# A nanobody against a RelE/StbE family toxin

The target, a type II toxin-antitoxin mRNA interferase toxin from the Microgenomates group: MIRIKRAGEFDQLLDVIAKNDLEMFDLVNAKIKLFKKNPNDTRLDNHPLKRRMRGKWAFSITEDIRIVYIWQGEKRVRFLNIGPHSKVYSRAD

The starting nanobody: EVQLVESGGGLVQAGESLRLSCAASGSFSSFDSAGWYRQPPGKQREGVAAIYPEGLIIYAESVKGRFAISKANAKNTVYLQMNSLRPEDTAVYYCKVIKDVKSYWGQGTQVTVSS

Computed backbone of the complex, before any changes:
């Protein structure tokens, strides 16, 4: 299984989701579980990012909501950001 | 496919308690989450509480300290203990589980709290 570390920004954003949108929080947790078992599952639409986000990856929670992450080893990742794709792809990280 | 059946709803006075039950057709050890949602009259459905396999429990702020979610894996049942009920808790309460990133909902049970 993939081992996950979480950036502080990711944890803060996930906390906001948990407080304000339990249904979204449920789906986030389900998708993270799927990612840990098989990051190549097509339901995730997992893919490397391009241009200024090169070296980062993203997978889908919904058609709009993404988790942005990096690989830190063969089976280790660090989750950086979560949110609408327009916001997570426009950040300087 | 997962089938969910809620029970335990009814009419109660403010300050009283109810315990909702949700029996599932599948093993709870295989679910990604189990939880309760409610739809107050004329309002959108809202999250109440959820329980996760790792032991994480999330409550809506409006119910913290009054409601308690629990599960009995041997009975494939999730519970919502609702204490100190208020008229604003009046709603149809729905059980929800997620299995393999797919959501399953019960038909709902009515809870009415009179003042």
């Amino acid at each position: 299984m993939i081992r996950i570390k979480r950036a502080g920004e990711f944890d803060q954003l996930l906390d906001v989701i948990a407080k304000n949108d339990l249904e979204m929080f449920d789906l986030v947790n389900a998708k993270i579980k799927l990612f840990k078992k098989n990051p190549n599952d097509t339901r995730l639409d997992n893919h490397p990012l391009k241009r200024r986000m090169r070296g980062k990856w993203a997978f889908s929670i919904t058609e709009d909501i993404r988790i942005v992450y990096i690989w830190q080893g063969e089976k280790r990742v660090r989750f950086l950001n979560i949110g609408p794709h327009s916001k997570v792809y426009s950040r300087a990280d | 496919e997962v089938q969910l059946v809620e029970s335990g709803g009814g009419l109660v006075q403010a300050g009283e308690s109810l315990r909702l039950s949700c029996a599932a057709s599948g093993s709870f050890s295989s679910f990604d989450s189990a939880g309760w949602y409610r739809q107050p009259p004329g309002k959108q459905r809202e999250g109440v509480a959820a329980i996760y396999p790792e032991g994480l429990i999330i409550y809506a702020e409006s119910v913290k300290g009054r409601f308690a979610i629990s599960k009995a894996n041997a009975k494939n049942t999730v519970y919502l203990q609702m204490n100190s009920l208020r008229p604003e808790d009046t709603a149809v309460y729905y059980c929800k589980v997620i299995k393999d990133v797919k959501s399953y909902w019960g038909q709902g049970t009515q809870v009415t709290v009179s003042s």

The site was a helical face of the target. The binder's CDR2 lay over target Leu22 and Phe25, CDR1 met Ala30 and Lys33, and CDR3 stretched from Asp26 to Arg43. Numbering is sequential along each chain.

None of these binders was made or assayed; all structures and outcomes are predictions. Each trial mutated the baseline, the best design up to that point.

## The CDR2 patch and position 98

Trial 1 combined S33N, Y52H, I58S and V101M. Ser33 had grazed target Asp26, Tyr52 and Ile58 had covered the surface around Phe25, and Val101 had rested against Ala30, Lys31, Leu34 and Arg43. The variant ranked far lower. It had no reliable pose, and no single mutation could be blamed.

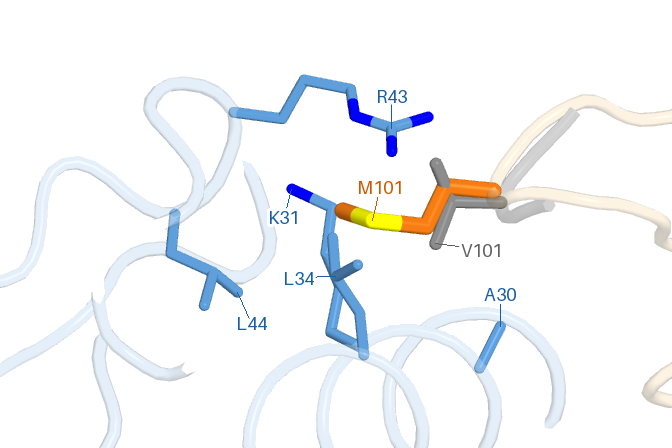
V101M overlaid on the baseline pose near target Ala30, Lys31, Leu34 and Arg43, with the old side chain gray, the new one orange and the target blue. Each close-up shows one of several predicted models, with close polar atoms joined by dashes; the text counts only contacts that most of the models share.

Trial 2 made I58F alone, replacing an isoleucine that touched target Leu22 and Phe25. This ranked far lower. The phenylalanine met Ala18 and Leu22 but left Phe25, suggesting that a rigid ring fitted this hydrophobic patch poorly.

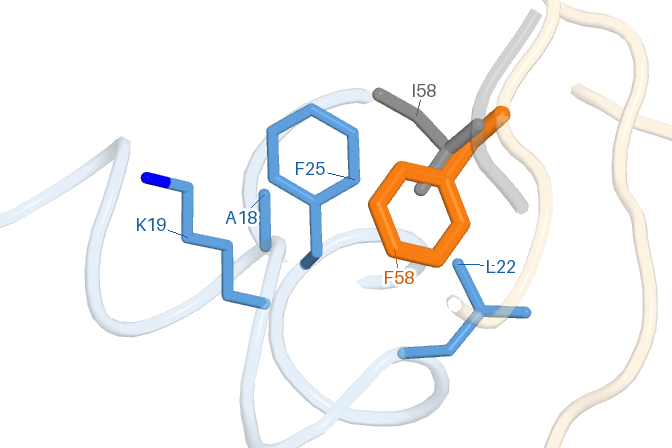
I58F beside target Ala18, Leu22 and Phe25.

In trial 3, I98M changed a CDR3 residue lying against target Asp26 and Ala30. The design ranked higher and became the baseline. Methionine kept both contacts and reached Leu27, while the backbone of binder Asp32 gained a hydrogen bond to target Asn29. A flexible, unbranched, nonpolar chain probably followed the helix surface better.

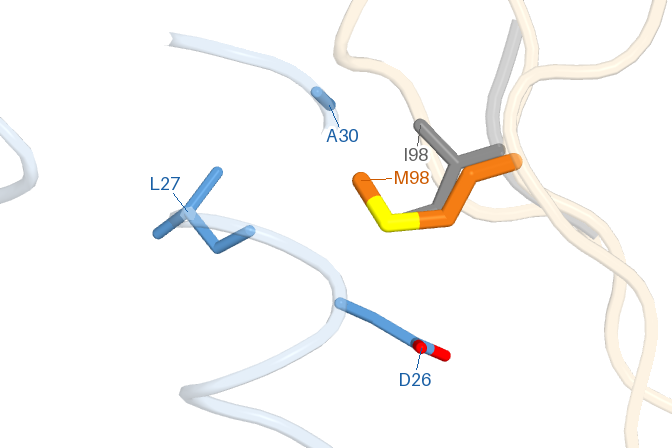
I98M with target Asp26, Leu27 and Ala30.

Trial 4, M98L, replaced that methionine and its contacts with target Asp26, Leu27 and Ala30. It ranked lower. Leucine missed Leu27, and other binder contacts with target Asn29 and Leu34 disappeared. Hydrophobicity alone was apparently insufficient without the right shape.

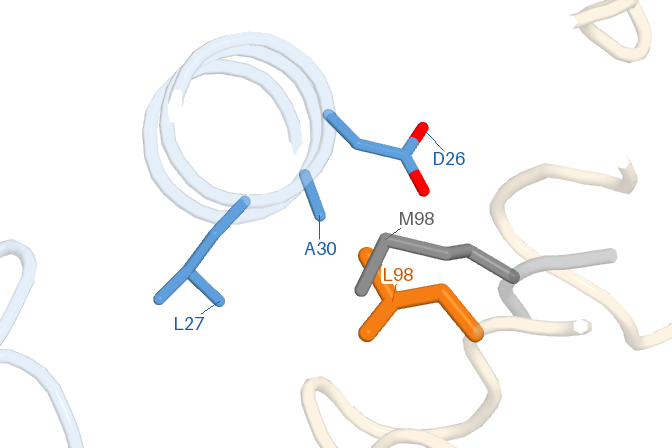
M98L with target Asp26, Leu27 and Ala30.

## The loops around target Asp26 and Lys33

Trial 5 introduced F31I, Y52F, K99D and V101A. Phe31 had brushed target Lys33, Tyr52 had hydrogen-bonded to Asp26, Lys99 had no lasting contact, and Val101 had covered the patch around Leu34. The combination ranked far lower and yielded no dependable pose. Shrinking Val101 may have removed useful packing, but this was not tested alone.

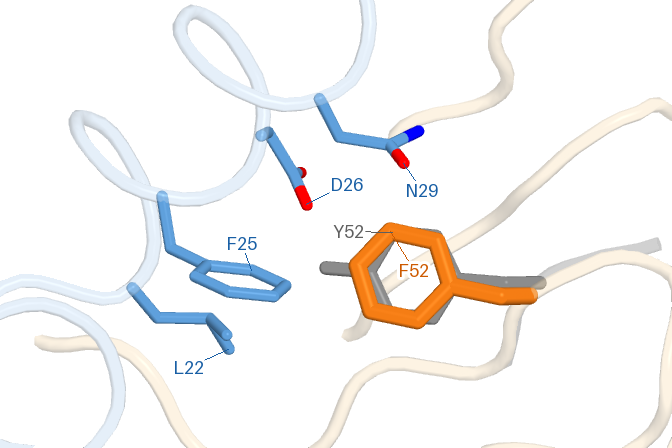
Y52F overlaid on the baseline pose near target Phe25, Asp26 and Asn29.

Trial 6 brought together D32S, S33G, P53S and M98A. Asp32 had met target Asn29 and Ala30, Ser33 and Pro53 had skimmed Asp26 and Lys33 respectively, and Met98 had reached Leu27. Its rank fell far below the baseline's. No convincing pose emerged, perhaps because so much side-chain surface was removed at once.

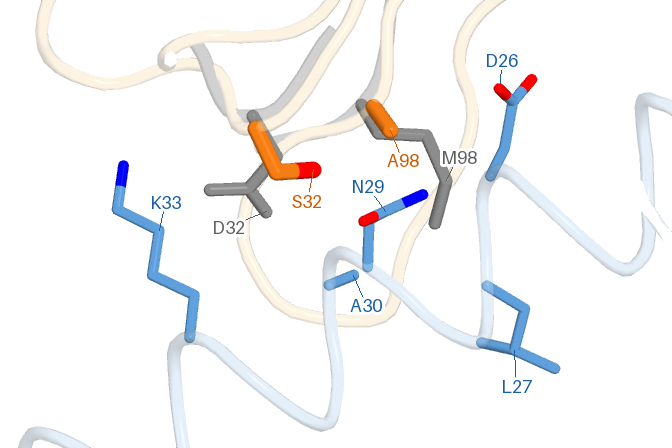
D32S and M98A near target Asp26, Leu27, Asn29, Ala30 and Lys33.

Trial 7 isolated Y52F. The tyrosine had lain against target Phe25, Asp26 and Asn29, hydrogen-bonding to Asp26. The rank was about the same, and the baseline stayed. Phenylalanine preserved the packing, although its hydrogen bond was gone, as were others from binder Asp32 and Tyr37. The ring therefore seemed more important than the hydroxyl, and Y52F alone could not explain trial 5.

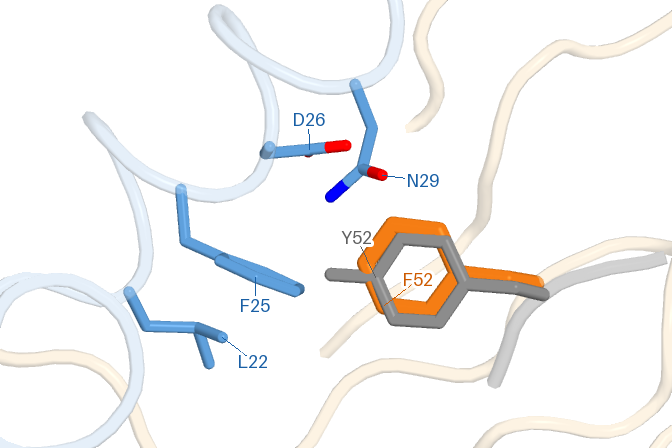
Y52F against target Phe25, Asp26 and Asn29.

Trial 8 combined A34V, P53D, K99D and D100N. Ala34 and Lys99 had no persistent target contacts, Pro53 had grazed target Lys33, and the Asp100 backbone had hydrogen-bonded to Arg43. This variant ranked higher, and all four mutations were carried forward.

Asp53 formed a salt bridge with target Lys33, Asn100 kept the backbone bond, and Val34 and Asp99 made no regular contact. Binder Tyr37 gained a hydrogen bond to the target's Leu22 backbone, while Ala50 lost its packing on Leu22 and Met98 on Ala30. The new charge pair was a plausible benefit, but no variant separated it from the other changes.

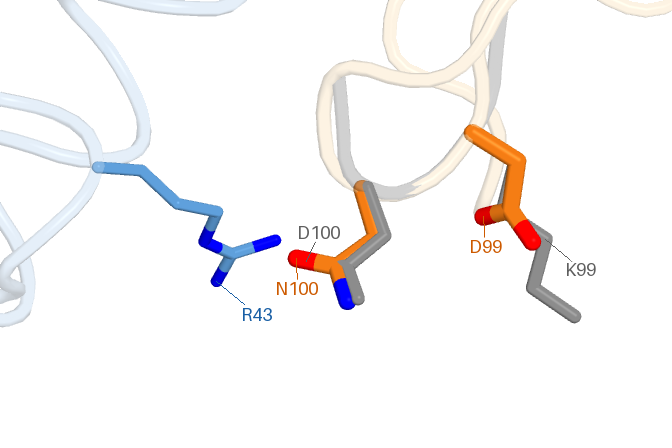
D100N and K99D near target Arg43.

Trial 9 made S33G, at a serine that only brushed target Asp26 and Asn29. The design ranked lower. Glycine still grazed Asp26, but neighboring binder Asp32 lost its backbone bond to target Asn29 and its packing on Ala30 and Lys33. Glycine's flexibility may have loosened CDR1, showing how a marginal residue can support its neighbor.

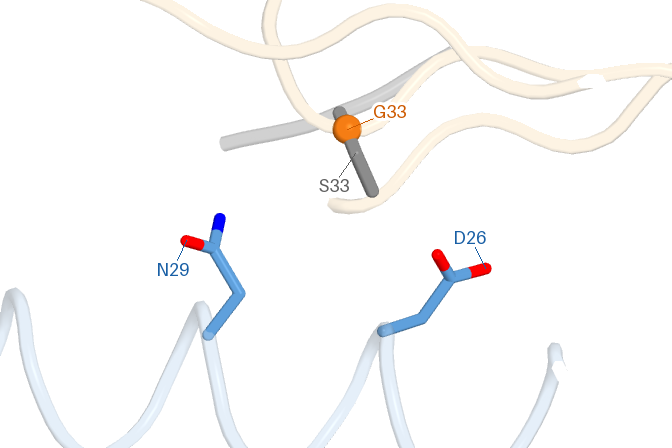
S33G near target Asp26 and Asn29.

## CDR3 and the neighboring loops

In trial 10, M98H replaced the methionine touching target Asp26 and Leu27. The result ranked far lower. Histidine touched the same residues, so the contacts did not explain the drop. A rigid, polar ring may have been a poor partner for Leu27.

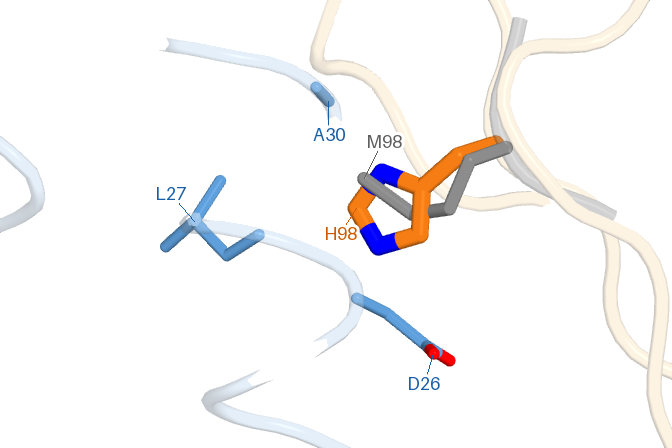
M98H with target Asp26, Leu27 and Ala30.

Trial 11 joined Y52N, I58R, K96R and N100Q. Tyr52 and Ile58 had shared target Phe25, Lys96 had paired with Asp26, and the Asn100 backbone had bonded to Arg43. Together they ranked far lower. Arg96 bridged target Glu23 and Asp26, Arg58 touched Phe25 and bonded to the Ala18 backbone, and Gln100 retained the Arg43 bond. However, Asn52 merely skimmed Asn29, and Arg58 left Leu22. The added polar contacts apparently could not compensate for the lost packing.

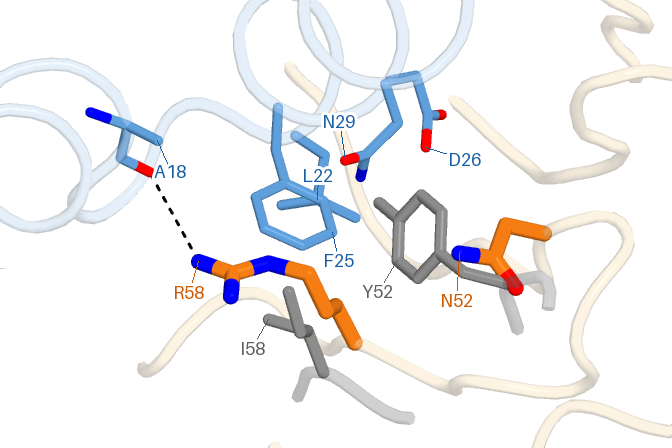
I58R and Y52N near target Ala18, Leu22, Phe25, Asp26 and Asn29.

Trial 12, V101I, enlarged the valine resting on target Ala30, Lys31, Leu34 and Arg43. It ranked roughly level with the baseline and was not kept. Isoleucine made the same contacts, though binder Asn100 lost its bond to target Arg43. The patch seemed to accept either branched side chain.

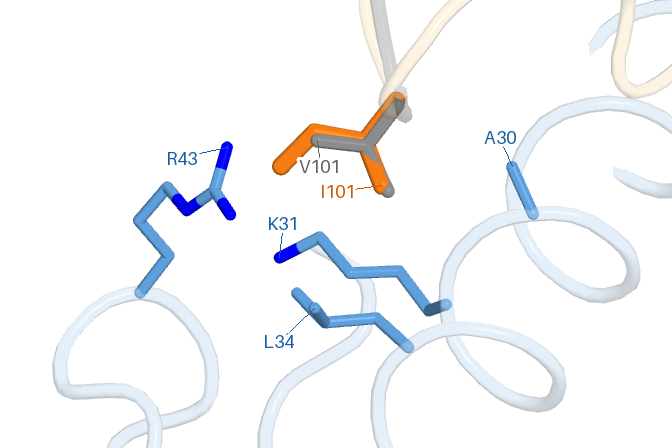
V101I against target Ala30, Lys31, Leu34 and Arg43.

Trial 13 made D32Q, S33K, I58L and M98R. Asp32 had formed a salt bridge with target Lys33, Ser33 had grazed Asp26 and Asn29, Ile58 had touched Leu22 and Phe25, and Met98 had met Asp26 and Leu27. The variant ranked far lower, with no trustworthy pose. Removing an acid and adding basic residues near the target's lysines may have contributed.

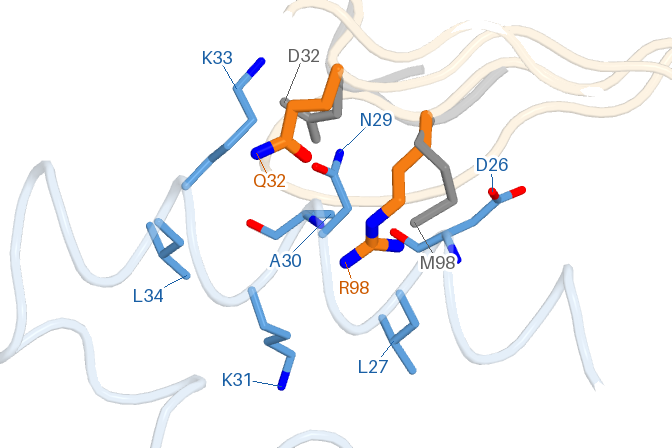
D32Q and M98R overlaid on the baseline pose near target Asp26, Leu27, Lys31 and Lys33.

## The edges and center of the helical face

Trial 14, F31G, removed a ring that only brushed target Lys33. The rank was essentially unchanged, so the baseline stood. The glycine backbone hydrogen-bonded to Lys33; binder Met98 regained target Ala30, while binder Val101 lost Arg43. The ring evidently contributed little.

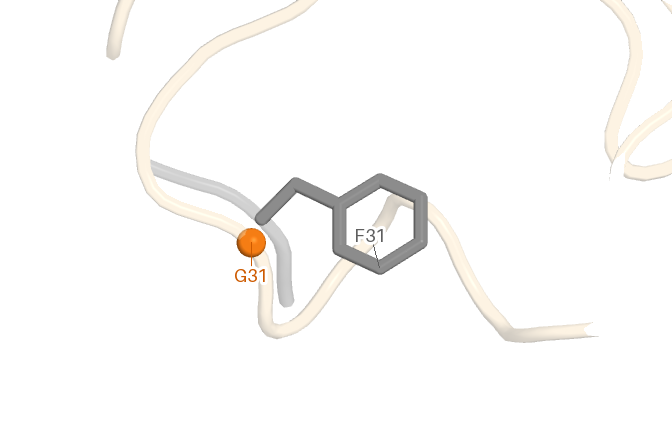
F31G, with no target residue close enough to be drawn.

Trial 15 combined S33T, A50V, Y52T and L56H. Ser33 and Ala50 had lightly touched target Asp26, with Ala50 also skimming Leu22, while Tyr52 and Leu56 had both met Phe25. This set ranked far lower. Thr33 and Val50 now packed against Asp26, and Val50 against Leu22, but Thr52 retained only Phe25 and His56 had no stable contact. Binder Asp32 also lost target Asn29 and Ala30. These losses probably outweighed the added packing.

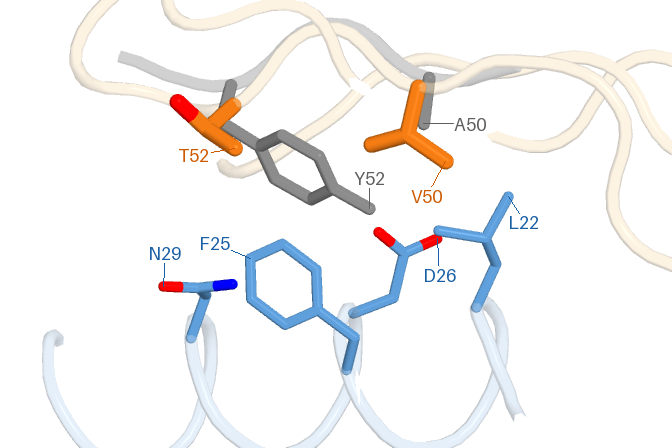
Y52T and A50V near target Leu22, Phe25, Asp26 and Asn29.

Trial 16 introduced F31M, D32G, Y52D and M98A. Phe31 had grazed target Lys33, Asp32 had paired with it, and Tyr52 and Met98 had flanked Asp26. The design ranked far lower. Its pose shifted: Asp52 formed a salt bridge with target Arg6, Gly32 kept only glancing contacts, Ala98 missed Leu27, and binder Tyr37 lost its bonds to the Leu22 and Glu23 backbone. Removing several supports together probably let the binder slide.

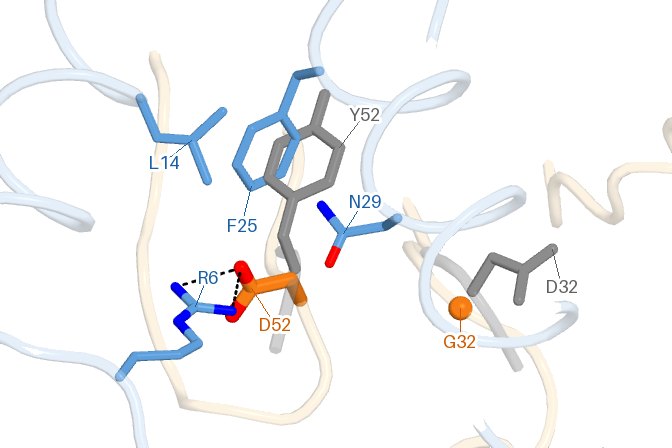
Y52D and D32G, with the old binder overlaid on the new pose, near target Arg6, Phe25 and Asn29.

In trial 17, N100W replaced the residue whose backbone bonded to target Arg43. It ranked lower. Tryptophan gave up that bond and lay against Lys33, Leu34 and Lys37, while binder Asp32 lost target Asn29 and Ala30, and binder Met98 lost Leu27. The bulky ring may have gained peripheral contact at the expense of the central fit.

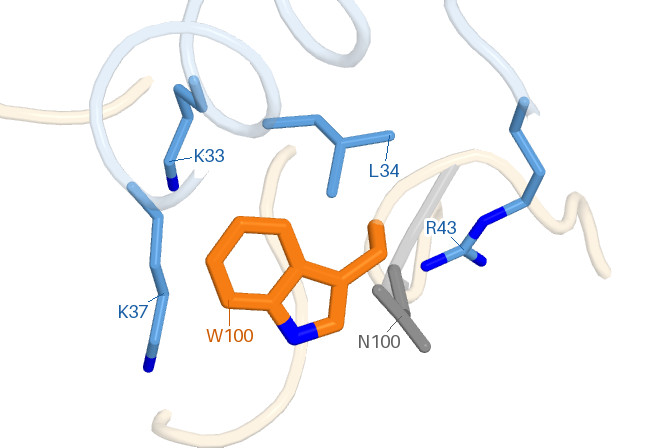
N100W near target Lys33, Leu34, Lys37 and Arg43.

## What the target wants from a binder

The best design came from trial 8 and carried A34V, P53D, I98M, K99D and D100N. It ranked far higher than the start, with a confidently predicted interface.

Its sequence: EVQLVESGGGLVQAGESLRLSCAASGSFSSFDSVGWYRQPPGKQREGVAAIYDEGLIIYAESVKGRFAISKANAKNTVYLQMNSLRPEDTAVYYCKVMDNVKSYWGQGTQVTVSS

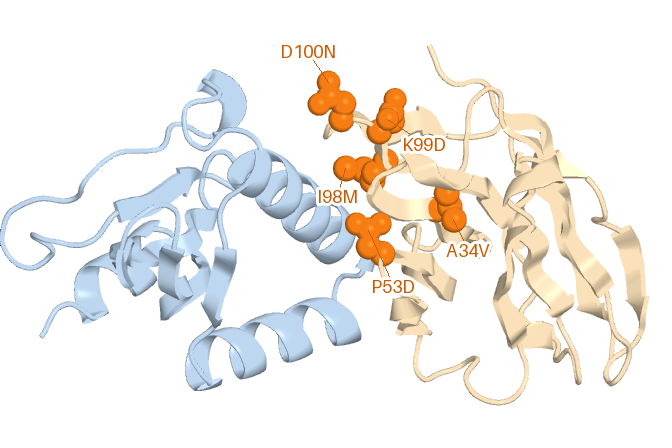
The final complex, with the target pale blue, the binder pale orange and the side chains that differ from the start as orange spheres.

The predictions favored nonpolar packing along the target's helix: an aromatic ring at binder position 52 and Ile58 over target Phe25, flexible Met98 against Leu27, and valine or isoleucine at 101 against Leu34. Binder Leu56 and framework residues Tyr37 and Trp105 extended that surface.

Complementary charges accompanied the packing. Binder Asp32 and Asp53 paired with target Lys33, binder Lys96 with Asp26, and binder Arg45 with Glu23, although no single mutation tested these pairs.

The predictions disfavored phenylalanine at 58, leucine or histidine at 98, glycine at 33 and tryptophan at 100. Every combination that removed the aromatic side chain of tyrosine or phenylalanine from position 52 also ranked far lower. They favored preserving the central fit over adding contacts at its expense.